# Antibody variants against a cupredoxin domain-containing protein

The target is a cupredoxin domain-containing protein from an Actinomycetes bacterium, possibly a single domain of it.

Target sequence: MRLLGYVACCLALGVASSACSASSGKTAGNIVAMTTARRYEPATVTIKKGGTVTFSNDSEEPHSVTAYEGRIPADTRYFSTGDFSTEEQARDNVAETLVQNGDTFEITLTKPGVYEYFCIPHESQGMKGEIVVES

Starting antibody Fv, numbered sequentially along each chain: VH: EVQLVESGGGLVQPGGSLRLSCEASEILSEYTPMNWVRQAPGKGLEWVSIIATPKAIYYADSVKGRFTISRDNSKNTMYLQMNSLRAEDTAVYYCARDHSYTYIDFWGQGTLVTVSS VL: QSVLTQPPSVSAAPGQKVTISCSGSSSSIRGASISWYQQLPGTAPKLLIYDNNQRPSGIPDRFSGSKSGTSATLGITGLQTGDEADYYCGTVDLSLIKTVFGGGTKLTVL

Modelled complex:
């Protein structure tokens, strides 16, 4: 964990809190922030099979984590905040998908591949991300 | 540059019915939220209804049970069925597109509904 | 619950600056994306400001928006007689899936 093992300049100044944030899939716990800028940070996270990703809403605005049903590995369990079984069901119940400020959402994925997801309220503004599960 | 065109307004007696239509100039996905917003003469804007998805449909309390919003994506058209009309429903009715649950990015020109005996 | 309050009217001379406030509870403003709509006499509203402070293409930079605490503000500099209109703030209440408008502010350019 090269990036996590140093930060003397960033820690000492706090100046790099946004600019030199350790946006890598190697952070402890594989944490993805949902930000005021309407982004997932990092936008791409890589985990081993059986790894868990924790999404944390760091913004005042609510956000969702909703898989693109046609853009996850075949025969995998669909995921969304609100625990819906299909993308259609998640979009039909947007209010129940919302993660509020300070709340979290976790997903554990075992099948290798790329899992694309988005925020329902902010999709058109480009709020999208992906999880890469290694073989 | 999306254009929205309302039609179906007119004069109707209290207790009557009208159906408004809104045709969009571009194809809208069934996940593009669409609103009706009304404005009584000399008054402000009042949100009436949204169809956010085929099953995510919501109404203002003042029209709930009397108005029905729907859409036909094959015709790129949204509708508002207004039943049991009252004098206080007199307004210009605007079709309005929602930019992903954050703001209205396009408005139609409006169609006038007058409920009067 | 989600109530947005605007002054009923404001006025200023051509070339001057004016601000229009949009006030609500902390819960209705703090996490909200505030938009502003301009309605010229006899016309439909049009989007003027979105996401608190963003201008759509074609809106001149003399229109600005800001948000702080329990209030949002529309600023207009270099006032022109063509700015005489009604101005509405609005937001989408994501818990109820509805749009909430302020009562509107009539701007008179004297």
């Amino acid at each position: 964990m090269r990036l996590l093992g140093y930060v003397a300049c960033c820690l000492a100044l706090g100046v790099a809190s946004s600019a030199c944030s350790a946006s890598s899939g190697k952070t402890a716990g594989n944490i993805v922030a949902m930000t005021t800028a309407r982004r997932y940070e990092p936008a791409t996270v890589t985990i081993k099979k059986g790894g868990t990703v924790t999404f944390s809403n760091d913004s005042e605005e609510p956000h969702s984590v909703t898989a693109y049903e046609g853009r996850i590995p075949a025969d995998t369990r669909y995921f969304s905040t609100g625990d819906f079984s299909t993308e259609e069901q998640a979009r039909d119940n947007v209010a129940e998908t919302l993660v509020q400020n300070g709340d979290t959402f976790e997903i554990t994925l075992t099948k290798p591949g790329v899992y694309e997801y988005f925020c329902i309220p902010h999709e058109s503004q480009g709020m999208k991300g992906e999880i890469v599960v290694e073989s | 540059e999306v254009q929205l065109v309302e039609s179906g307004g007119g004069l109707v007696q209290p207790g009557g019915s009208l159906r408004l239509s809104c045709e969009a100039s571009e194809i809208l996905s069934e996940y593009t939220p669409m609103n009706w917003v009304r404005q009584a003469p000399g008054k402000g804007l009042e949100w009436v209804s949204i169809i956010a998805t085929p099953k995510a449909i919501y109404y203002a309390d003042s029209v709930k049970g009397r108005f029905t919003i729907s859409r036909d994506n094959s015709k790129n058209t949204m509708y508002l069925q207004m039943n049991s009309l009252r004098a206080e429903d007199t307004a210009v009715y605007y079709c309005a597109r929602d930019h992903s649950y954050t703001y209205i990015d396009f408005w139609g020109q409006g169609t006038l509904v007058t409920v009067s005996s | 619950q989600s109530v947005l309050t605007q002054p009923p009217s404001v006025s200023a001379a051509p070339g001057q600056k004016v601000t229009i406030s949009c006030s609500g509870s902390s819960s209705s403003i703090r996490g909200a994306s505030i938009s502003w709509y301009q309605q010229l006499p006899g016309t439909a509203p049009k989007l003027l400001i979105y996401d608190n402070n963003q201008r759509p293409s074609g809106i001149p930079d003399r229109f600005s928006g800001s948000k702080s605490g329990t209030s949002a503000t529309l600023g207009i500099t270099g006032l022109q007689t063509g700015d005489e209109a009604d101005y509405y703030c609005g937001t989408v209440d994501l818990s109820l899936i509805k749009t909430v408008f302020g009562g509107g502010t009539k701007l008179t350019v004297l």

All structures and binding effects described here come from computational prediction, not from experiment.

## CDR-H3 and the surrounding loops

The first mutant combines H:His99 to Thr, L:Arg30 to Tyr and L:Ile97 to Met, and predicted binding is essentially unchanged. H: and L: mark the antibody's heavy and light chains, and unprefixed residues belong to the target. H:His99 hydrogen-bonds to Ser124 and lies against Gln125, whereas the shorter threonine only grazes them. The new light-chain residues keep their predecessors' partners, Glu60 for L:Tyr30 and Val94 and Ala95 for L:Met97. A new hydrogen bond from L:Ser33 to Arg38 may offset the loss. The starting design remains the current lead.

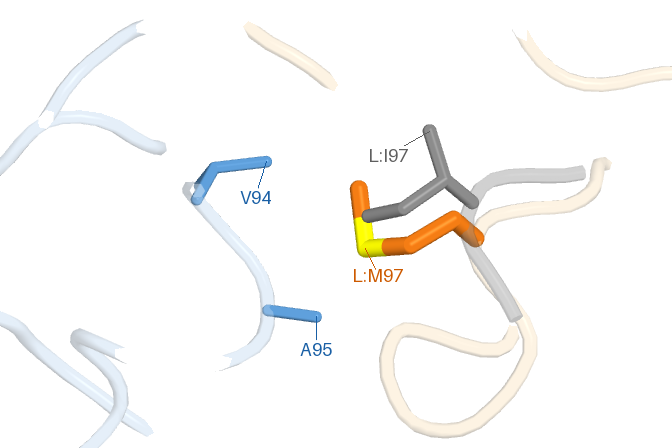
L:Ile97 to Met beside target Val94 and Ala95, with the old side chain gray, the new one orange and target residues blue. Each close-up shows one of several predicted models, with close polar atoms joined by dashes; only those that persist from model to model count as bonds in the text.

Changing H:Tyr31 to Phe, H:His99 to Phe and H:Tyr101 to Asn is predicted to weaken binding greatly. In the current lead, H:Tyr31 rests on Arg91, H:His99 bonds to Ser124, and H:Tyr101 covers Val94 and Pro121. The mutant cannot be placed reliably on the target, so its contacts are unknown. Losing a ring over the nonpolar Val94 and Pro121 is a plausible cause, but no substitution is isolated.

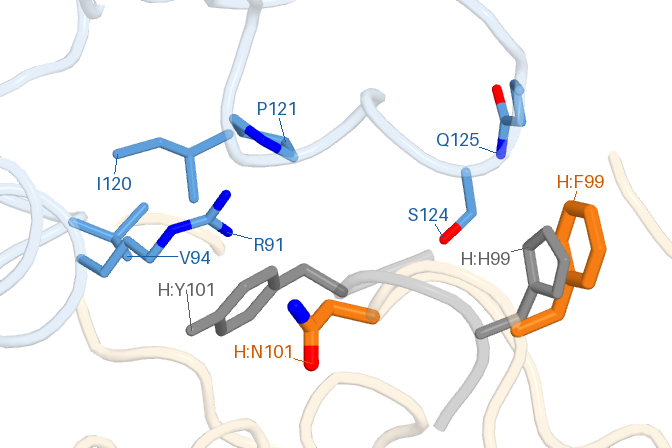
H:Tyr101 to Asn and H:His99 to Phe, with target Val94, Pro121, Ser124 and Gln125.

A mutant with H:Thr53 to Leu, H:Ser100 to Ile and L:Arg30 to Lys is expected to reduce affinity sharply. It too lacks a dependable binding mode. The original H:Thr53 hydrogen-bonds to Asp92, H:Ser100 bonds to the backbone of Ile120 and Pro121, and L:Arg30 touches Glu60. Replacing small hydroxyl-bearing residues with larger hydrocarbons may remove polar anchors and crowd the interface.

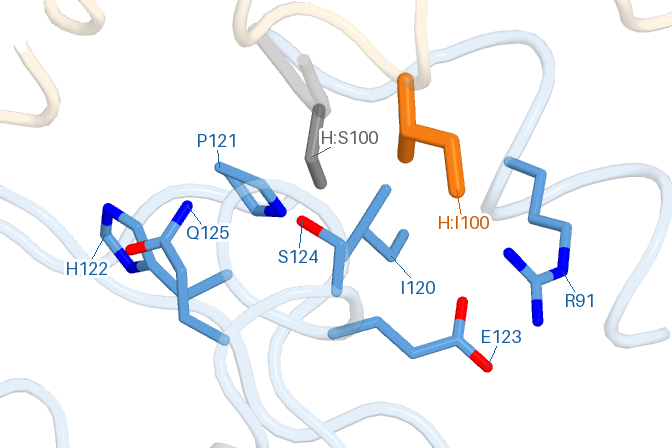
H:Ser100 to Ile, with the target segment from Ile120 to Gln125.

## CDR-H2, CDR-L1 and CDR-H3

Together, H:Thr53 to Lys, H:Pro54 to Tyr and L:Gly31 to Arg are predicted to destabilize the complex severely. Beforehand, H:Pro54 has no consistent partner and L:Gly31 only skims Glu60 and Glu61. Afterwards, no trustworthy arrangement emerges. Although the positive charges might seem suited to Asp92 and these glutamates, lysine could be repelled by Arg91, and replacing proline or glycine could reshape a loop. The starting design stays in place.

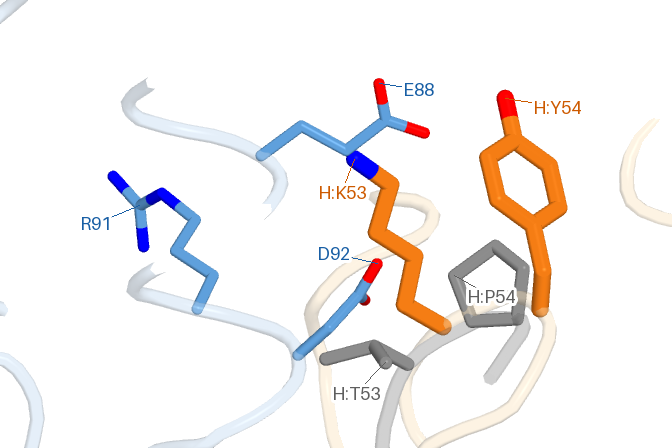
H:Thr53 to Lys and H:Pro54 to Tyr, overlaid on the earlier design's pose near target Glu88, Arg91 and Asp92.

With H:Lys55 to Arg alone, predicted binding is stronger. The lysine merely lies against Asp92, while the arginine contacts both Glu88 and Asp92 and forms salt bridges with them. Its longer reach and broad guanidinium group probably let it span these acidic residues of the target's helical region. This mutant becomes the current lead.

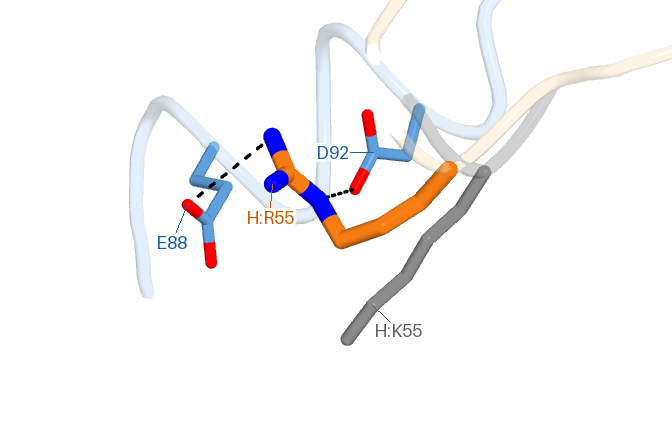
H:Lys55 to Arg, with target Glu88 and Asp92.

L:Ser28 to Asn is predicted to be tolerated, with no clear gain. Neither residue at this CDR-L1 position engages the target consistently, and the current lead is retained.

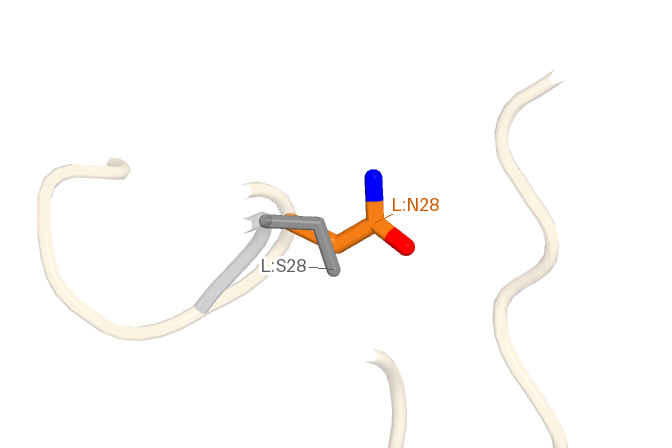
L:Ser28 to Asn, with no target residue near enough to draw.

The combination of H:Ile57 to Thr, H:His99 to Tyr and L:Ser28 to Asn is expected to enhance affinity. Like the histidine, H:Tyr99 lies against Ser124 and Gln125, and its hydrogen bond goes to the Ser124 backbone. The other positions make no lasting target contact before or after. The tyrosine is the likeliest contributor, since L:Asn28 is neutral alone, but an indirect effect of H:Thr57 cannot be excluded. All three substitutions enter the current lead.

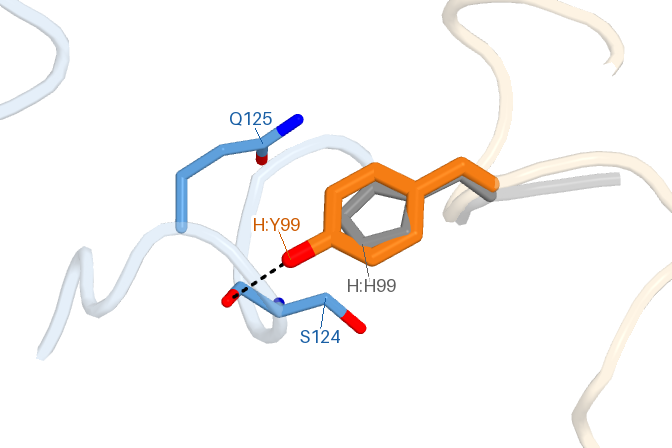
H:His99 to Tyr, with target Ser124 and Gln125.

## The heavy-chain face

For H:Tyr31 to Pro with H:Tyr58 to Glu, predicted binding is weaker. Proline in CDR-H1 keeps little of the tyrosine's contact with Arg91, where an aromatic ring offers a broad surface for the arginine side chain. H:Glu58 gives up a faint contact with Asp92 and may place negative charge near it. Either could contribute, and neither is kept.

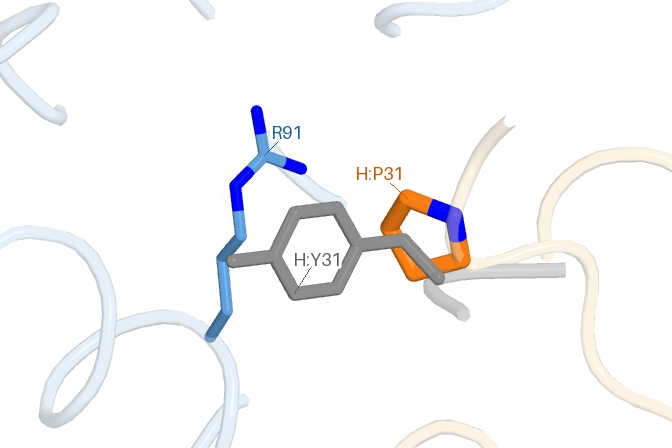
H:Tyr31 to Pro, with target Arg91.

H:Arg55 to Ser is predicted to be highly damaging. The short, neutral serine hardly reaches Glu88 or Asp92, and the salt bridges disappear. L:Leu94 also loses contact with Pro121, suggesting a wider shift. Alongside the lysine comparison, this indicates that both charge and reach matter at H:55, so arginine stays.

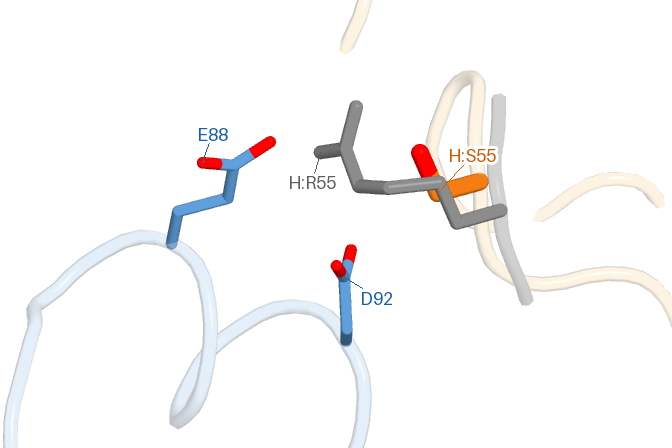
H:Arg55 to Ser, with target Glu88 and Asp92.

The mutant carrying H:Tyr58 to Gly, H:Tyr99 to Val and H:Tyr101 to Phe is predicted to weaken binding markedly. Glycine loses the marginal Asp92 contact, valine loses the Ser124 hydrogen bond and most of the nearby packing, and phenylalanine retains Val94 but not Pro121. New contacts from H:Ser100 to Pro121 and Ser124 evidently do not compensate. Because the similarly sized threonine at H:99 appears in an earlier neutral mutant, the valine cannot simply be blamed. The current lead stands.

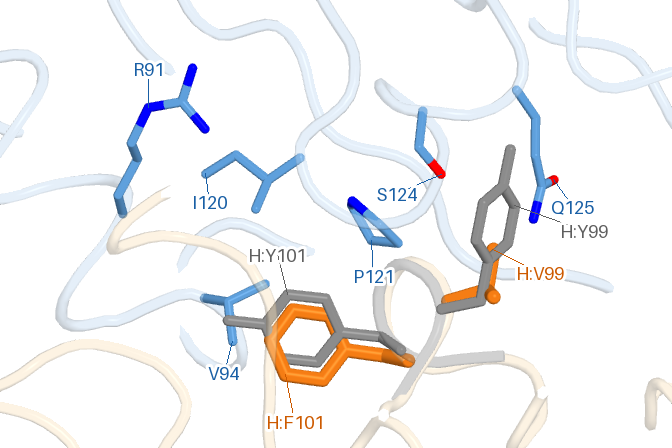
H:Tyr101 to Phe and H:Tyr99 to Val, with target Val94, Pro121, Ser124 and Gln125.

## CDR-L3 and the heavy-chain threonines

L:Val92 to Phe with L:Ser95 to Tyr is predicted to strengthen binding. L:Ser95 only brushes Ala95, whereas the tyrosine extends to Leu98 and Gln100 and hydrogen-bonds to the latter. A ring tipped with a hydroxyl suits this mixed nonpolar and polar loop surface. L:92 has no regular target contact in either form, so the tyrosine probably drives the gain, though it is not tested alone. Both join the current lead.

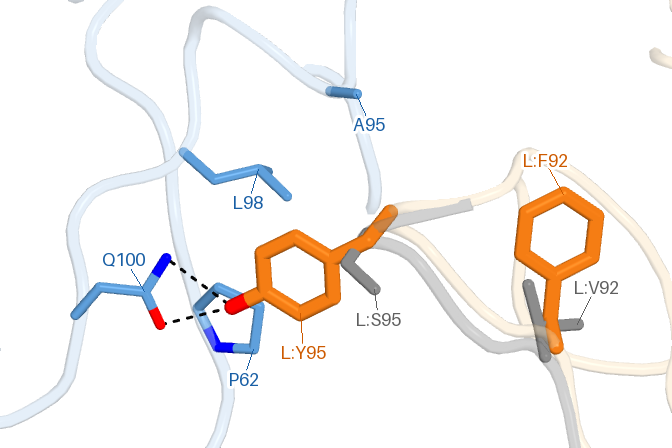
L:Ser95 to Tyr and L:Val92 to Phe, with target Pro62, Ala95, Leu98 and Gln100.

H:Thr102 to Val leaves predicted affinity about the same. This threonine hydrogen-bonds to Gln125 in the starting design, but in the current lead it only skirts Arg38, Pro121, His122 and Gln125. Valine does likewise, suggesting that the hydroxyl now adds little. The substitution is not adopted.

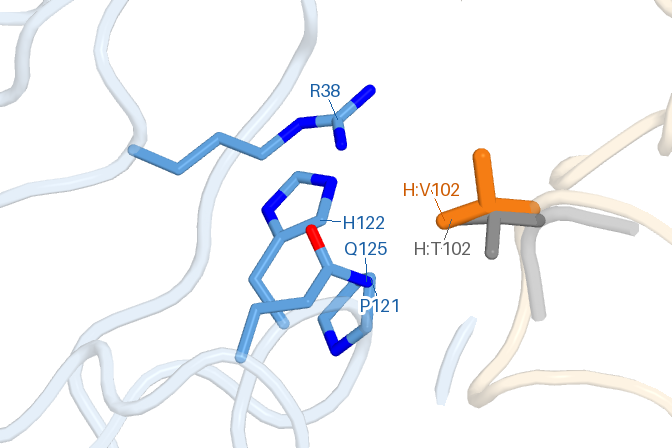
H:Thr102 to Val, with target Arg38, Pro121, His122 and Gln125.

H:Thr53 to Ile is predicted to destabilize the complex greatly. Isoleucine still lies against Arg91 but cannot hydrogen-bond to Asp92, and H:Arg55 loses its packing against Glu88. New contacts from H:Pro54 and the H:Arg55 backbone to Asp92, and from H:Ser100 to Ser124, do not make up the difference. The site appears to need a small hydroxyl-bearing residue, consistent with the earlier leucine and lysine mutants, and threonine is retained.

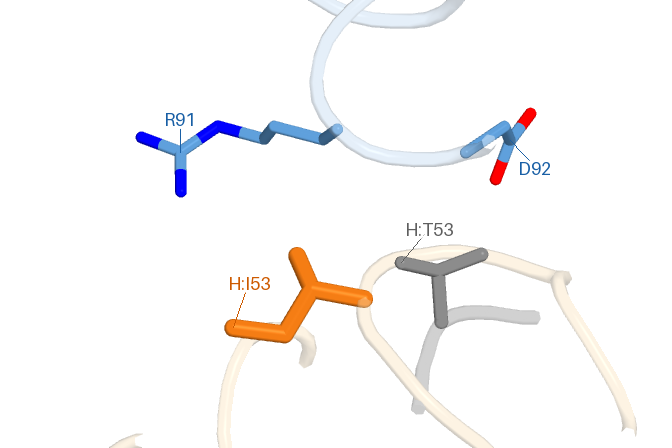
H:Thr53 to Ile, with target Arg91 and Asp92.

With H:Asp105 to Glu, L:Ala32 to Gly and L:Tyr95 to Arg, predicted binding is effectively unchanged. H:105 stays out of steady contact, and L:Gly32 gains only a slight touch on Glu61. L:Arg95 loses the tyrosine's interactions with Leu98 and Gln100 and just grazes Ala95. The contacts do not explain why this loss carries no evident cost, which tempers the case for the tyrosine. The current lead is kept.

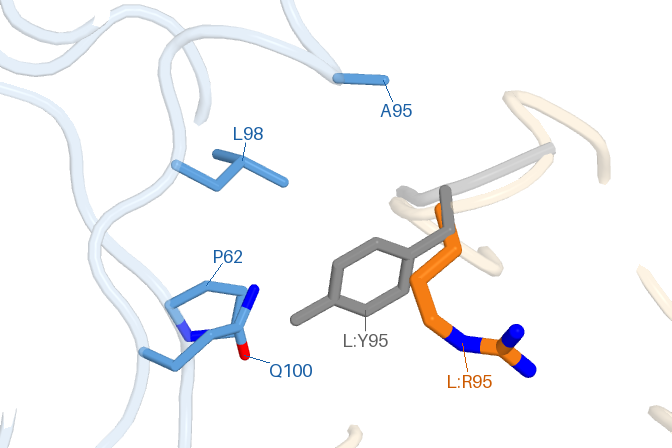
L:Tyr95 to Arg, with target Pro62, Ala95, Leu98 and Gln100.

## The whole interface

The best design overall carries H:Arg55, H:Thr57, H:Tyr99, L:Asn28, L:Phe92 and L:Tyr95. Its interface is modelled with confidence, and its predicted binding is far stronger than that of the starting antibody.

Final sequence: VH: EVQLVESGGGLVQPGGSLRLSCEASEILSEYTPMNWVRQAPGKGLEWVSIIATPRATYYADSVKGRFTISRDNSKNTMYLQMNSLRAEDTAVYYCARDYSYTYIDFWGQGTLVTVSS VL: QSVLTQPPSVSAAPGQKVTISCSGSSSNIRGASISWYQQLPGTAPKLLIYDNNQRPSGIPDRFSGSKSGTSATLGITGLQTGDEADYYCGTFDLYLIKTVFGGGTKLTVL

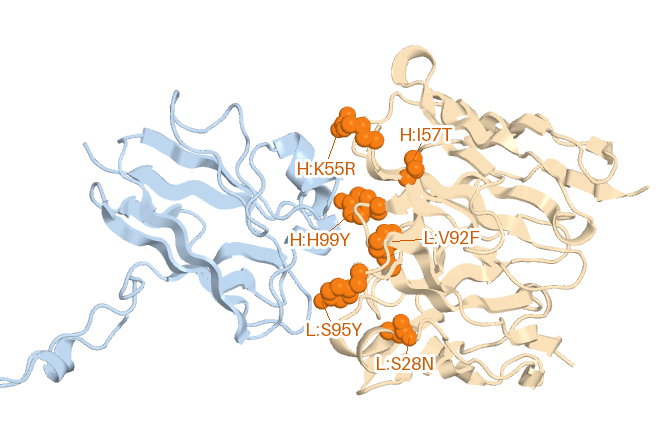
The final complex, with the target pale blue, the antibody pale orange and side chains that differ from the start as orange spheres.

The predictions most clearly favor arginine at H:55, bridging Glu88 and Asp92, and threonine at H:53, hydrogen-bonding to Asp92. Evidence from combined substitutions also supports tyrosine at H:31 against Arg91, at H:99 against Ser124 and Gln125, and at H:101 over Val94, Ile120 and Pro121, with a small polar H:Ser100 bonding to the Pro121 backbone.

On the light chain, the modelled interface retains the salt bridge from L:Asp51 to Arg38 and the nonpolar contact of L:Leu94 with Pro62 and Pro121, though neither position is varied. Tyrosine at L:95 appears useful but replaceable, and L:28, L:30, L:97 and H:102 accept the alternatives tried. The predictions argue against larger residues lacking a hydroxyl at H:53, a short neutral residue at H:55, and replacing several interface tyrosines at once.